Engineer: Which surface of the target does this nanobody cover?

Analyst: It covers a helical face of a bacterial YlxR family protein and a neighbouring loop, where hydrophobic side chains lie among charged ones. All structures and outcomes here are computed predictions, so real binding may differ.

Engineer: The target sequence is MERTCLVTKTKAHPSALLRFTVQNGQLVFDETFKASGRGGYVLKDKVALEKLPKLAGKIAYFLKKKKVEVSLDELEKVKAQALIN

The starting nanobody, numbered sequentially, is EVQLVESGGGLVQPGGSLRLSCAASGFTYSFKIMAWFRQAPGKEREGVSGIGLDPDDTYYADSVKGRFTISSDNAKNTVYLQMNSLRPEDTAVYYCARAKTVGYRGLDPSRYAYWGKGTLVTVSS

Predicted structure:
Amino acid sequence: MERTCLVTKTKAHPSALLRFTVQNGQLVFDETFKASGRGGYVLKDKVALEKLPKLAGKIAYFLKKKKVEVSLDELEKVKAQALIN
Amino acid sequence: EVQLVESGGGLVQPGGSLRLSCAASGFTYSFKIMAWFRQAPGKEREGVSGIGLDPDDTYYADSVKGRFTISSDNAKNTVYLQMNSLRPEDTAVYYCARAKTVGYRGLDPSRYAYWGKGTLVTVSS
Repeated sequence: MERTCLVTKTKAHPSALLRFTVQNGQLVFDETFKASGRGGYVLKDKVALEKLPKLAGKIAYFLKKKKVEVSLDELEKVKAQALIN
Repeated sequence: EVQLVESGGGLVQPGGSLRLSCAASGFTYSFKIMAWFRQAPGKEREGVSGIGLDPDDTYYADSVKGRFTISSDNAKNTVYLQMNSLRPEDTAVYYCARAKTVGYRGLDPSRYAYWGKGTLVTVSS
């Protein structure tokens, strides 16, 4: 049930995490946890989210072992939504 | 609202200097992956200089190396372009822009979103 945050390496329940997948060569936030394929997880935590852009390429590579595009706009939307909730 | 605002353009003699500023607002991350572009009348927009996630990660078009310096002040969400030894061929509208994706290092305008309105630099005697 617990998943490991790819940024902080801490374990947490999925309710405390954001899920990311790779869709059409892009790193995409999976709000519903229902997207197909292997997922990566990041804490809904201000400190973890501030580090996400530097590690986004590693996360994408980890998920697909290929270079994947990581949208800055997607990351900003995800950070804003996570901090509201 | 996302906004990039350039300033610091003007009329300067050949050999002179100007410092351009690009103030960014509406972004929530403390870093900027930004570049300066310029467009002279009748020409395509061309890349001038870029800065990556880290302030030390800077790069330049060959035509400006050694004369222009890009820098950033993340506390003020501002990117600068110090332009020295200006030449008439540097005359253009200068634009700042933010990259679409993390980790891009290049000066292809199609890889950039969020453009400022530009600031005019005229180098003429």

What do the binder replacements G103->N and Y114->W do in CDR3?

Analyst: G103 has no stable contact, while Y114 hydrogen-bonds to target D73. Computed binding goes up, and both enter the parent sequence, the best design so far. N103 hydrogen-bonds to the target backbone at V68 and V70, and W114 rests on target L72. Anchoring the loop may help, though neither replacement is isolated.

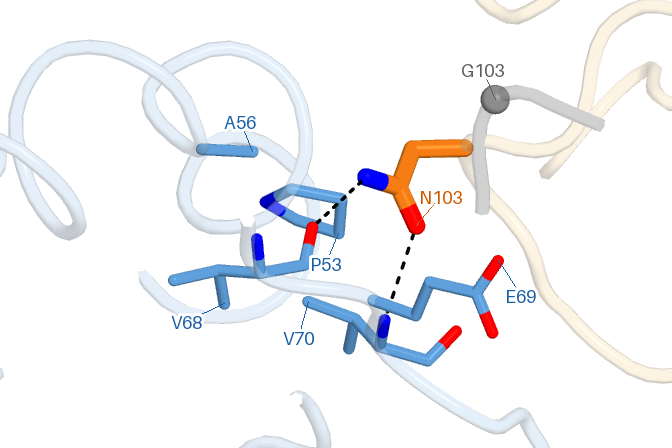
G103->N near target V68, E69 and V70, with the old side chain gray, the new one orange and target residues blue. These views use one predicted model apiece and draw its polar contacts as dashes; the description keeps to bonds found in a majority of the models.

Engineer: What about T101->Q with V102->I?

Analyst: In CDR3, T101 touches target E69, while V102 sits against P53, L72 and L75 and pairs backbones with V70. Computed binding goes down sharply. The binder has no reliable placement, so contacts cannot explain why.

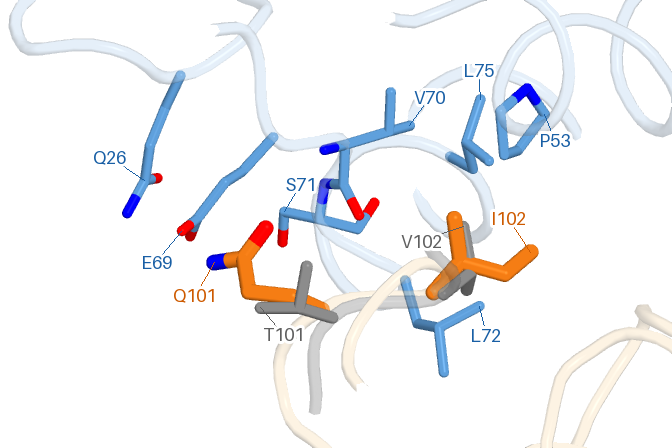
V102->I and T101->Q near target P53, E69, V70 and L72.

Engineer: And F31->L in CDR1?

Analyst: F31 lies against target E50, P53, L72 and L75. This replacement alone sends computed binding far down, leaving the complex uncertain. Leucine probably cannot fill this largely hydrophobic patch as the ring does.

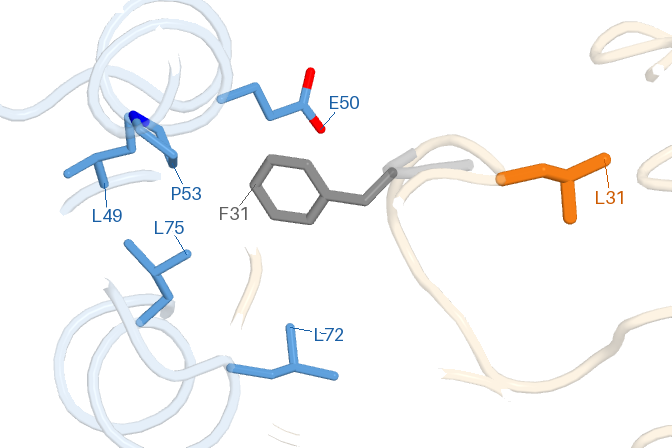
F31->L, laid onto the parent's pose, near target P53, L72 and L75.

Engineer: What happens with T101->F?

Analyst: T101 touches only target E69. Computed binding goes up, and F101 joins the parent sequence. Its ring spans target Q26, E69, V70 and S71, probably burying more of the loop than threonine can.

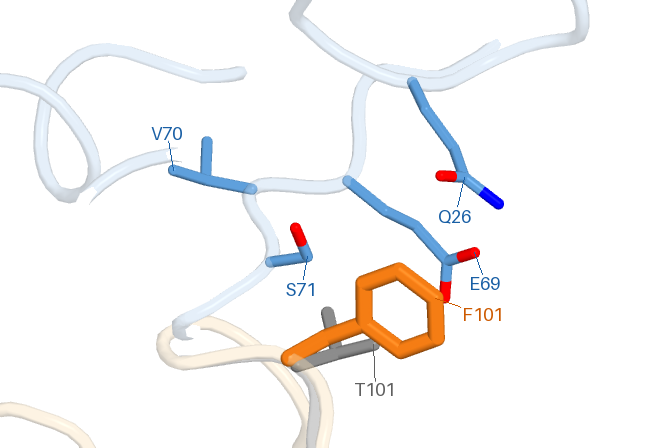
T101->F beside target Q26, E69, V70 and S71.

Engineer: How does F27->Y with F101->L fare?

Analyst: F27 in CDR1 touches target L72, and F101 covers the loop. Computed binding goes down steeply, with no dependable arrangement predicted. A hydroxyl near L72, the lost ring at 101, or both could be responsible.

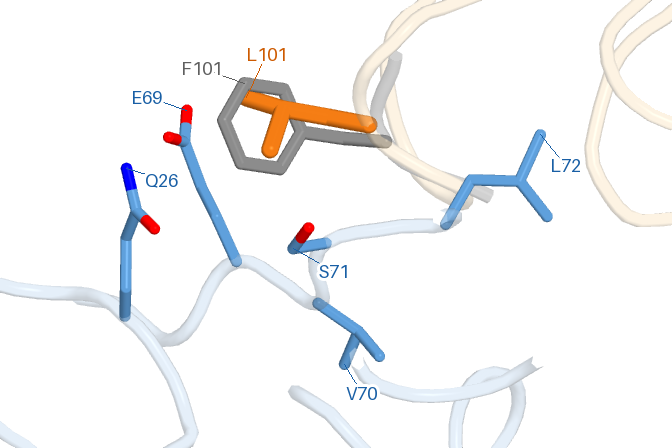
F101->L near target Q26, E69, S71 and L72.

Engineer: What does R111->K do?

Analyst: R111 in CDR3 forms a salt bridge with target E69. Computed binding goes a long way down. Lysine hardly reaches E69, and binder N103 also stops resting on it. Arginine's reach and broad charged tip seem to matter beyond charge alone.

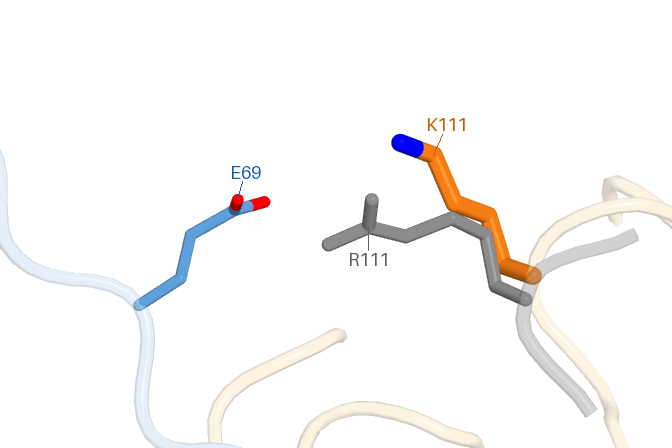
R111->K beside target E69.

Engineer: Suppose a step combines Y29->F, F101->G and N103->S.

Analyst: Y29 in CDR1 lies among target K46, E50, L75 and E76, hydrogen-bonding to the L75 backbone, while F101 and N103 hold the loop. Computed binding goes down heavily, and the binder's position is unresolved. Shrinking both loop contacts is a plausible cause, but the three effects cannot be separated.

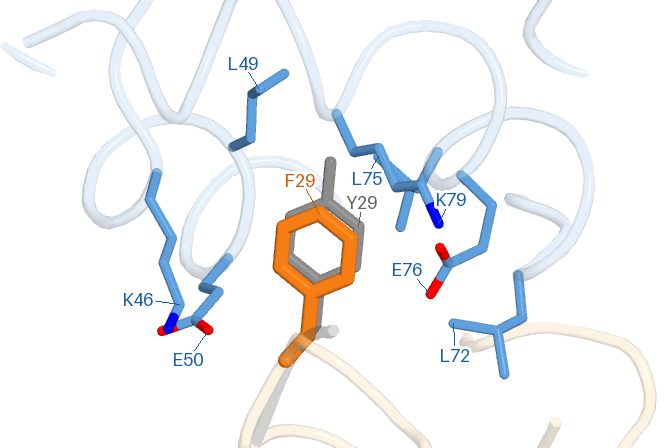
Y29->F, laid onto the parent's pose, near target K46, E50, L75 and E76.

Engineer: And F31->E, F101->L and N103->Y together?

Analyst: F31 covers the hydrophobic patch, F101 lies on the loop, and N103 bonds to its backbone. Computed binding goes far down, with no trustworthy complex. Burying a charge at 31 may be costly, as may losing the amide at 103.

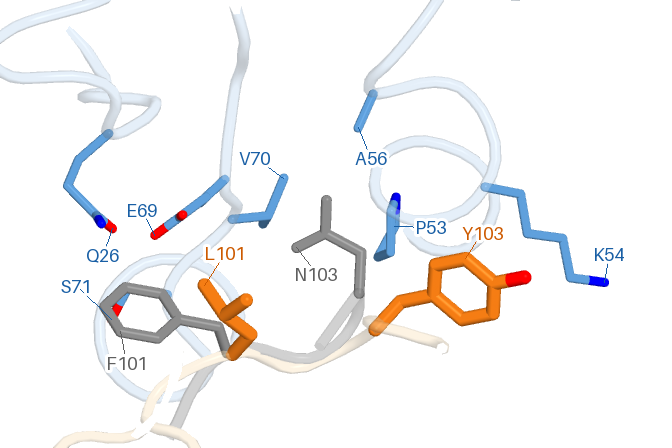
N103->Y and F101->L near target P53, E69, V70 and S71.

Engineer: What about F27->L with F101->L?

Analyst: These rings touch target L72 and the loop, respectively. Computed binding goes down. L27 makes no lasting contact, and L101 keeps only target E69 and S71, suggesting that the leucines cover too little surface.

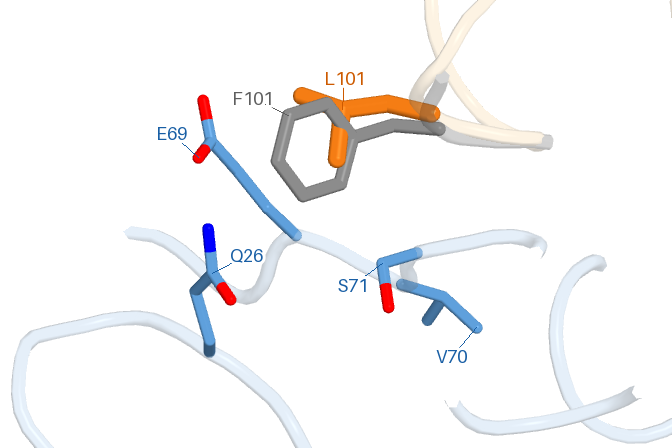
F101->L beside target Q26, E69, V70 and S71.

Engineer: How about Y29->L, D54->E and V102->L?

Analyst: Y29 lies against the target helices, D54 in CDR2 forms a salt bridge with target K54, and V102 meets the hydrophobic patch. Computed binding goes down markedly. L29 loses target K46 and E50, E54 only grazes K54, and L102 loses L75. Any of these losses could contribute.

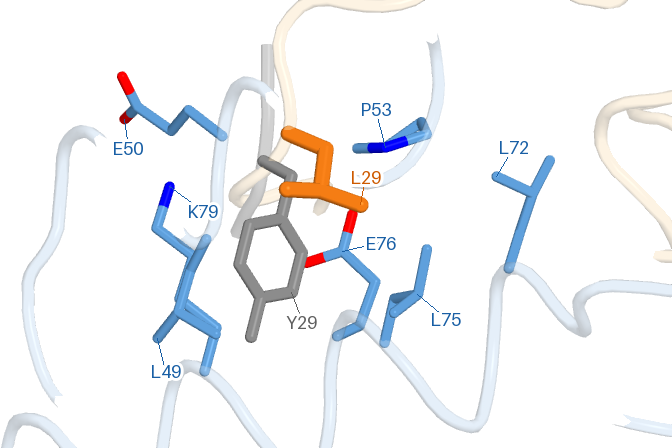
Y29->L near target E50, L75, E76 and K79.

Engineer: What comes of Y29->F, S30->N and W114->Y?

Analyst: Y29 bonds to the target's L75 backbone, neighbouring S30 hydrogen-bonds to target E50, and W114 touches L72. Computed binding goes up, so the parent sequence takes all three. F29 gives up that bond but adds contact with target L49 and K79. N30 keeps only the backbone bond to E50, and Y114 regains its bond to D73. A plain ring may fit better between the helices, though no replacement earns the credit alone.

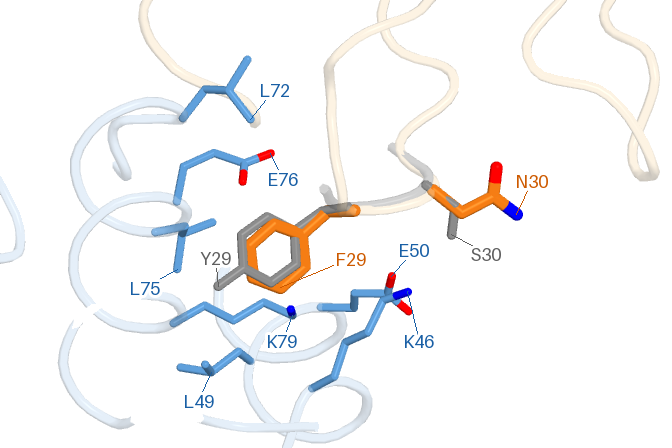
Y29->F and S30->N near target L49, E50, L75 and K79.

Engineer: And F101->L by itself?

Analyst: F101 still spans target Q26, E69, V70 and S71. With leucine, computed binding goes down. Contact with Q26 and V70 disappears, which suggests that the ring's breadth matters as well as its hydrophobicity.

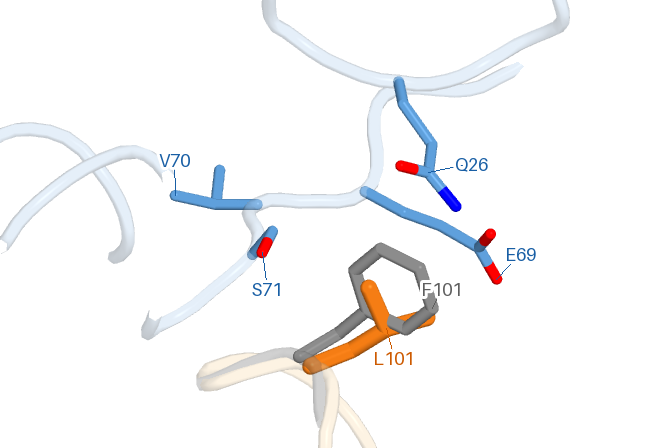
F101->L with target Q26, E69, V70 and S71.

Engineer: What do I33->G, L53->P and N103->D do?

Analyst: I33 in CDR1 has no regular target contact, L53 in CDR2 touches target P53 and K54, and N103 bonds to the loop. Computed binding goes down sharply. The new proline loses contact, and D103 loses the loop bonds, merely brushing target P53. Aspartate cannot donate hydrogen bonds as asparagine does and may be repelled by target E69. G33 still has no steady contact, so its role is unclear.

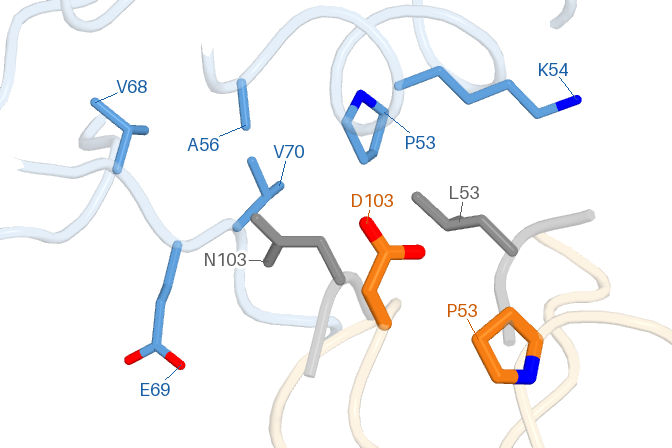
N103->D and L53->P near target P53, K54, V68, E69 and V70.

Engineer: What about a step with R98->W, F101->T and V102->L?

Analyst: R98 in CDR3 touches target L72, F101 covers the loop, and V102 meets target P53, V70 and L72. Computed binding goes down by a wide margin. W98 loses contact and T101 keeps only E69, while L102 retains the backbone bond to V70. Threonine already did worse than phenylalanine at 101, so it probably explains part of the drop.

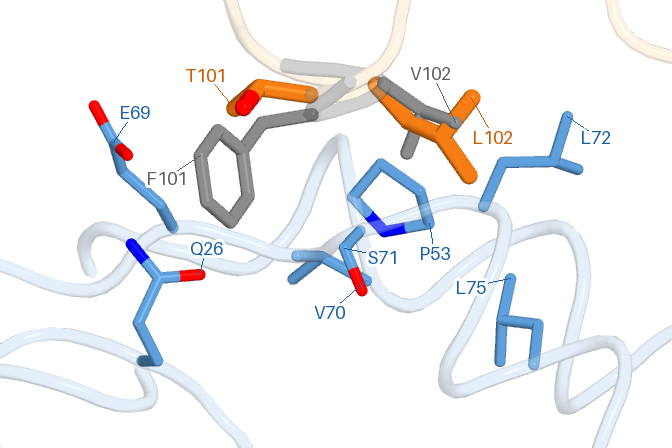
V102->L and F101->T near target P53, E69, V70 and L72.

Engineer: And F31->Y with L53->K?

Analyst: F31 occupies the hydrophobic patch, and L53 rests on target P53 and K54. The pair takes computed binding far down. Y31 bonds to the target's E50 backbone while binder N30 loses its bond to E50, and K53 touches only K54. The hydroxyl may disturb CDR1, and the two lysines may repel.

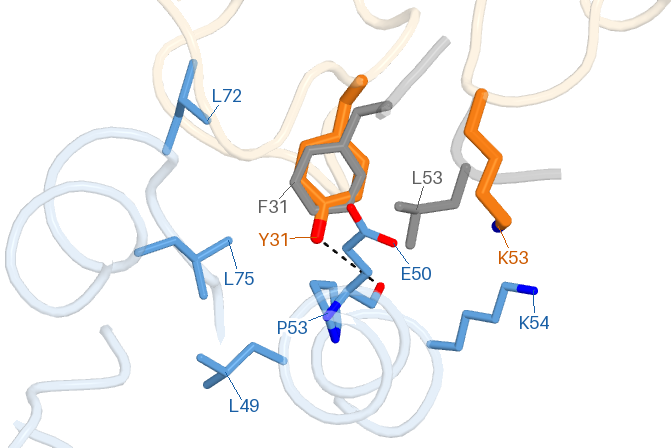
F31->Y and L53->K near target E50, P53, K54 and L72.

Engineer: What does F27->D do?

Analyst: F27 leans on target L72. Computed binding goes down steeply. Aspartate loses that contact and sits close to target E76, probably trading hydrophobic burial for charge repulsion.

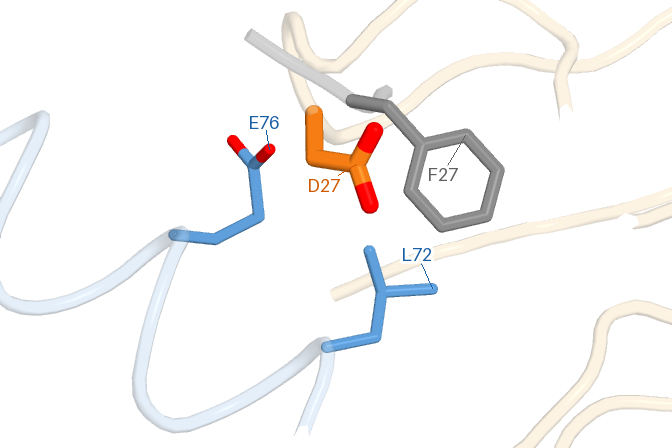
F27->D near target L72 and E76.

Engineer: Which design is best overall?

Analyst: It carries Y29->F, S30->N, T101->F and G103->N, with Y114 restored, and its computed binding is far above the start's. Its sequence is EVQLVESGGGLVQPGGSLRLSCAASGFTFNFKIMAWFRQAPGKEREGVSGIGLDPDDTYYADSVKGRFTISSDNAKNTVYLQMNSLRPEDTAVYYCARAKFVNYRGLDPSRYAYWGKGTLVTVSS

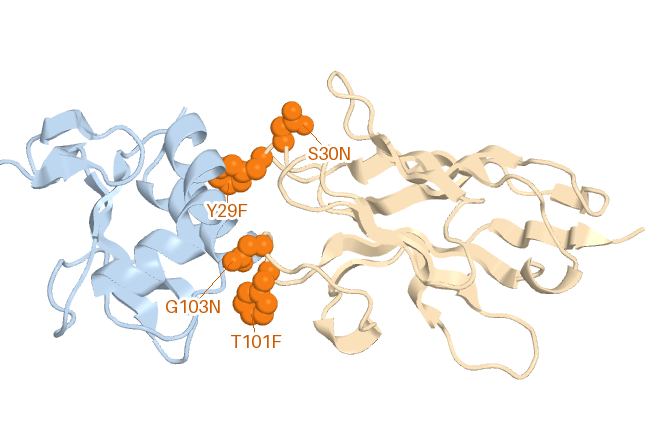
The final complex, with the target pale blue, the binder pale orange and side chains that differ from the start as orange spheres.

Engineer: What does this target want from a binder?

Analyst: The predictions favor phenylalanines at binder positions 27, 29 and 31, covering the helical face around target L49, P53, L72 and L75. Along the target loop, they favor a broad ring at 101, asparagine at 103 for backbone hydrogen bonds, and arginine at 111 to reach E69. Binder K100 and V102 pair backbones with target L72 and V70. Larger residues at 102 appear only in losing combinations, so valine is the cautious choice.

They disfavor leucine at 31 or 101, lysine at 111 and an acidic residue at 27. Less certainly, since other replacements came with them, they also disfavor acidic residues at 31 and 103.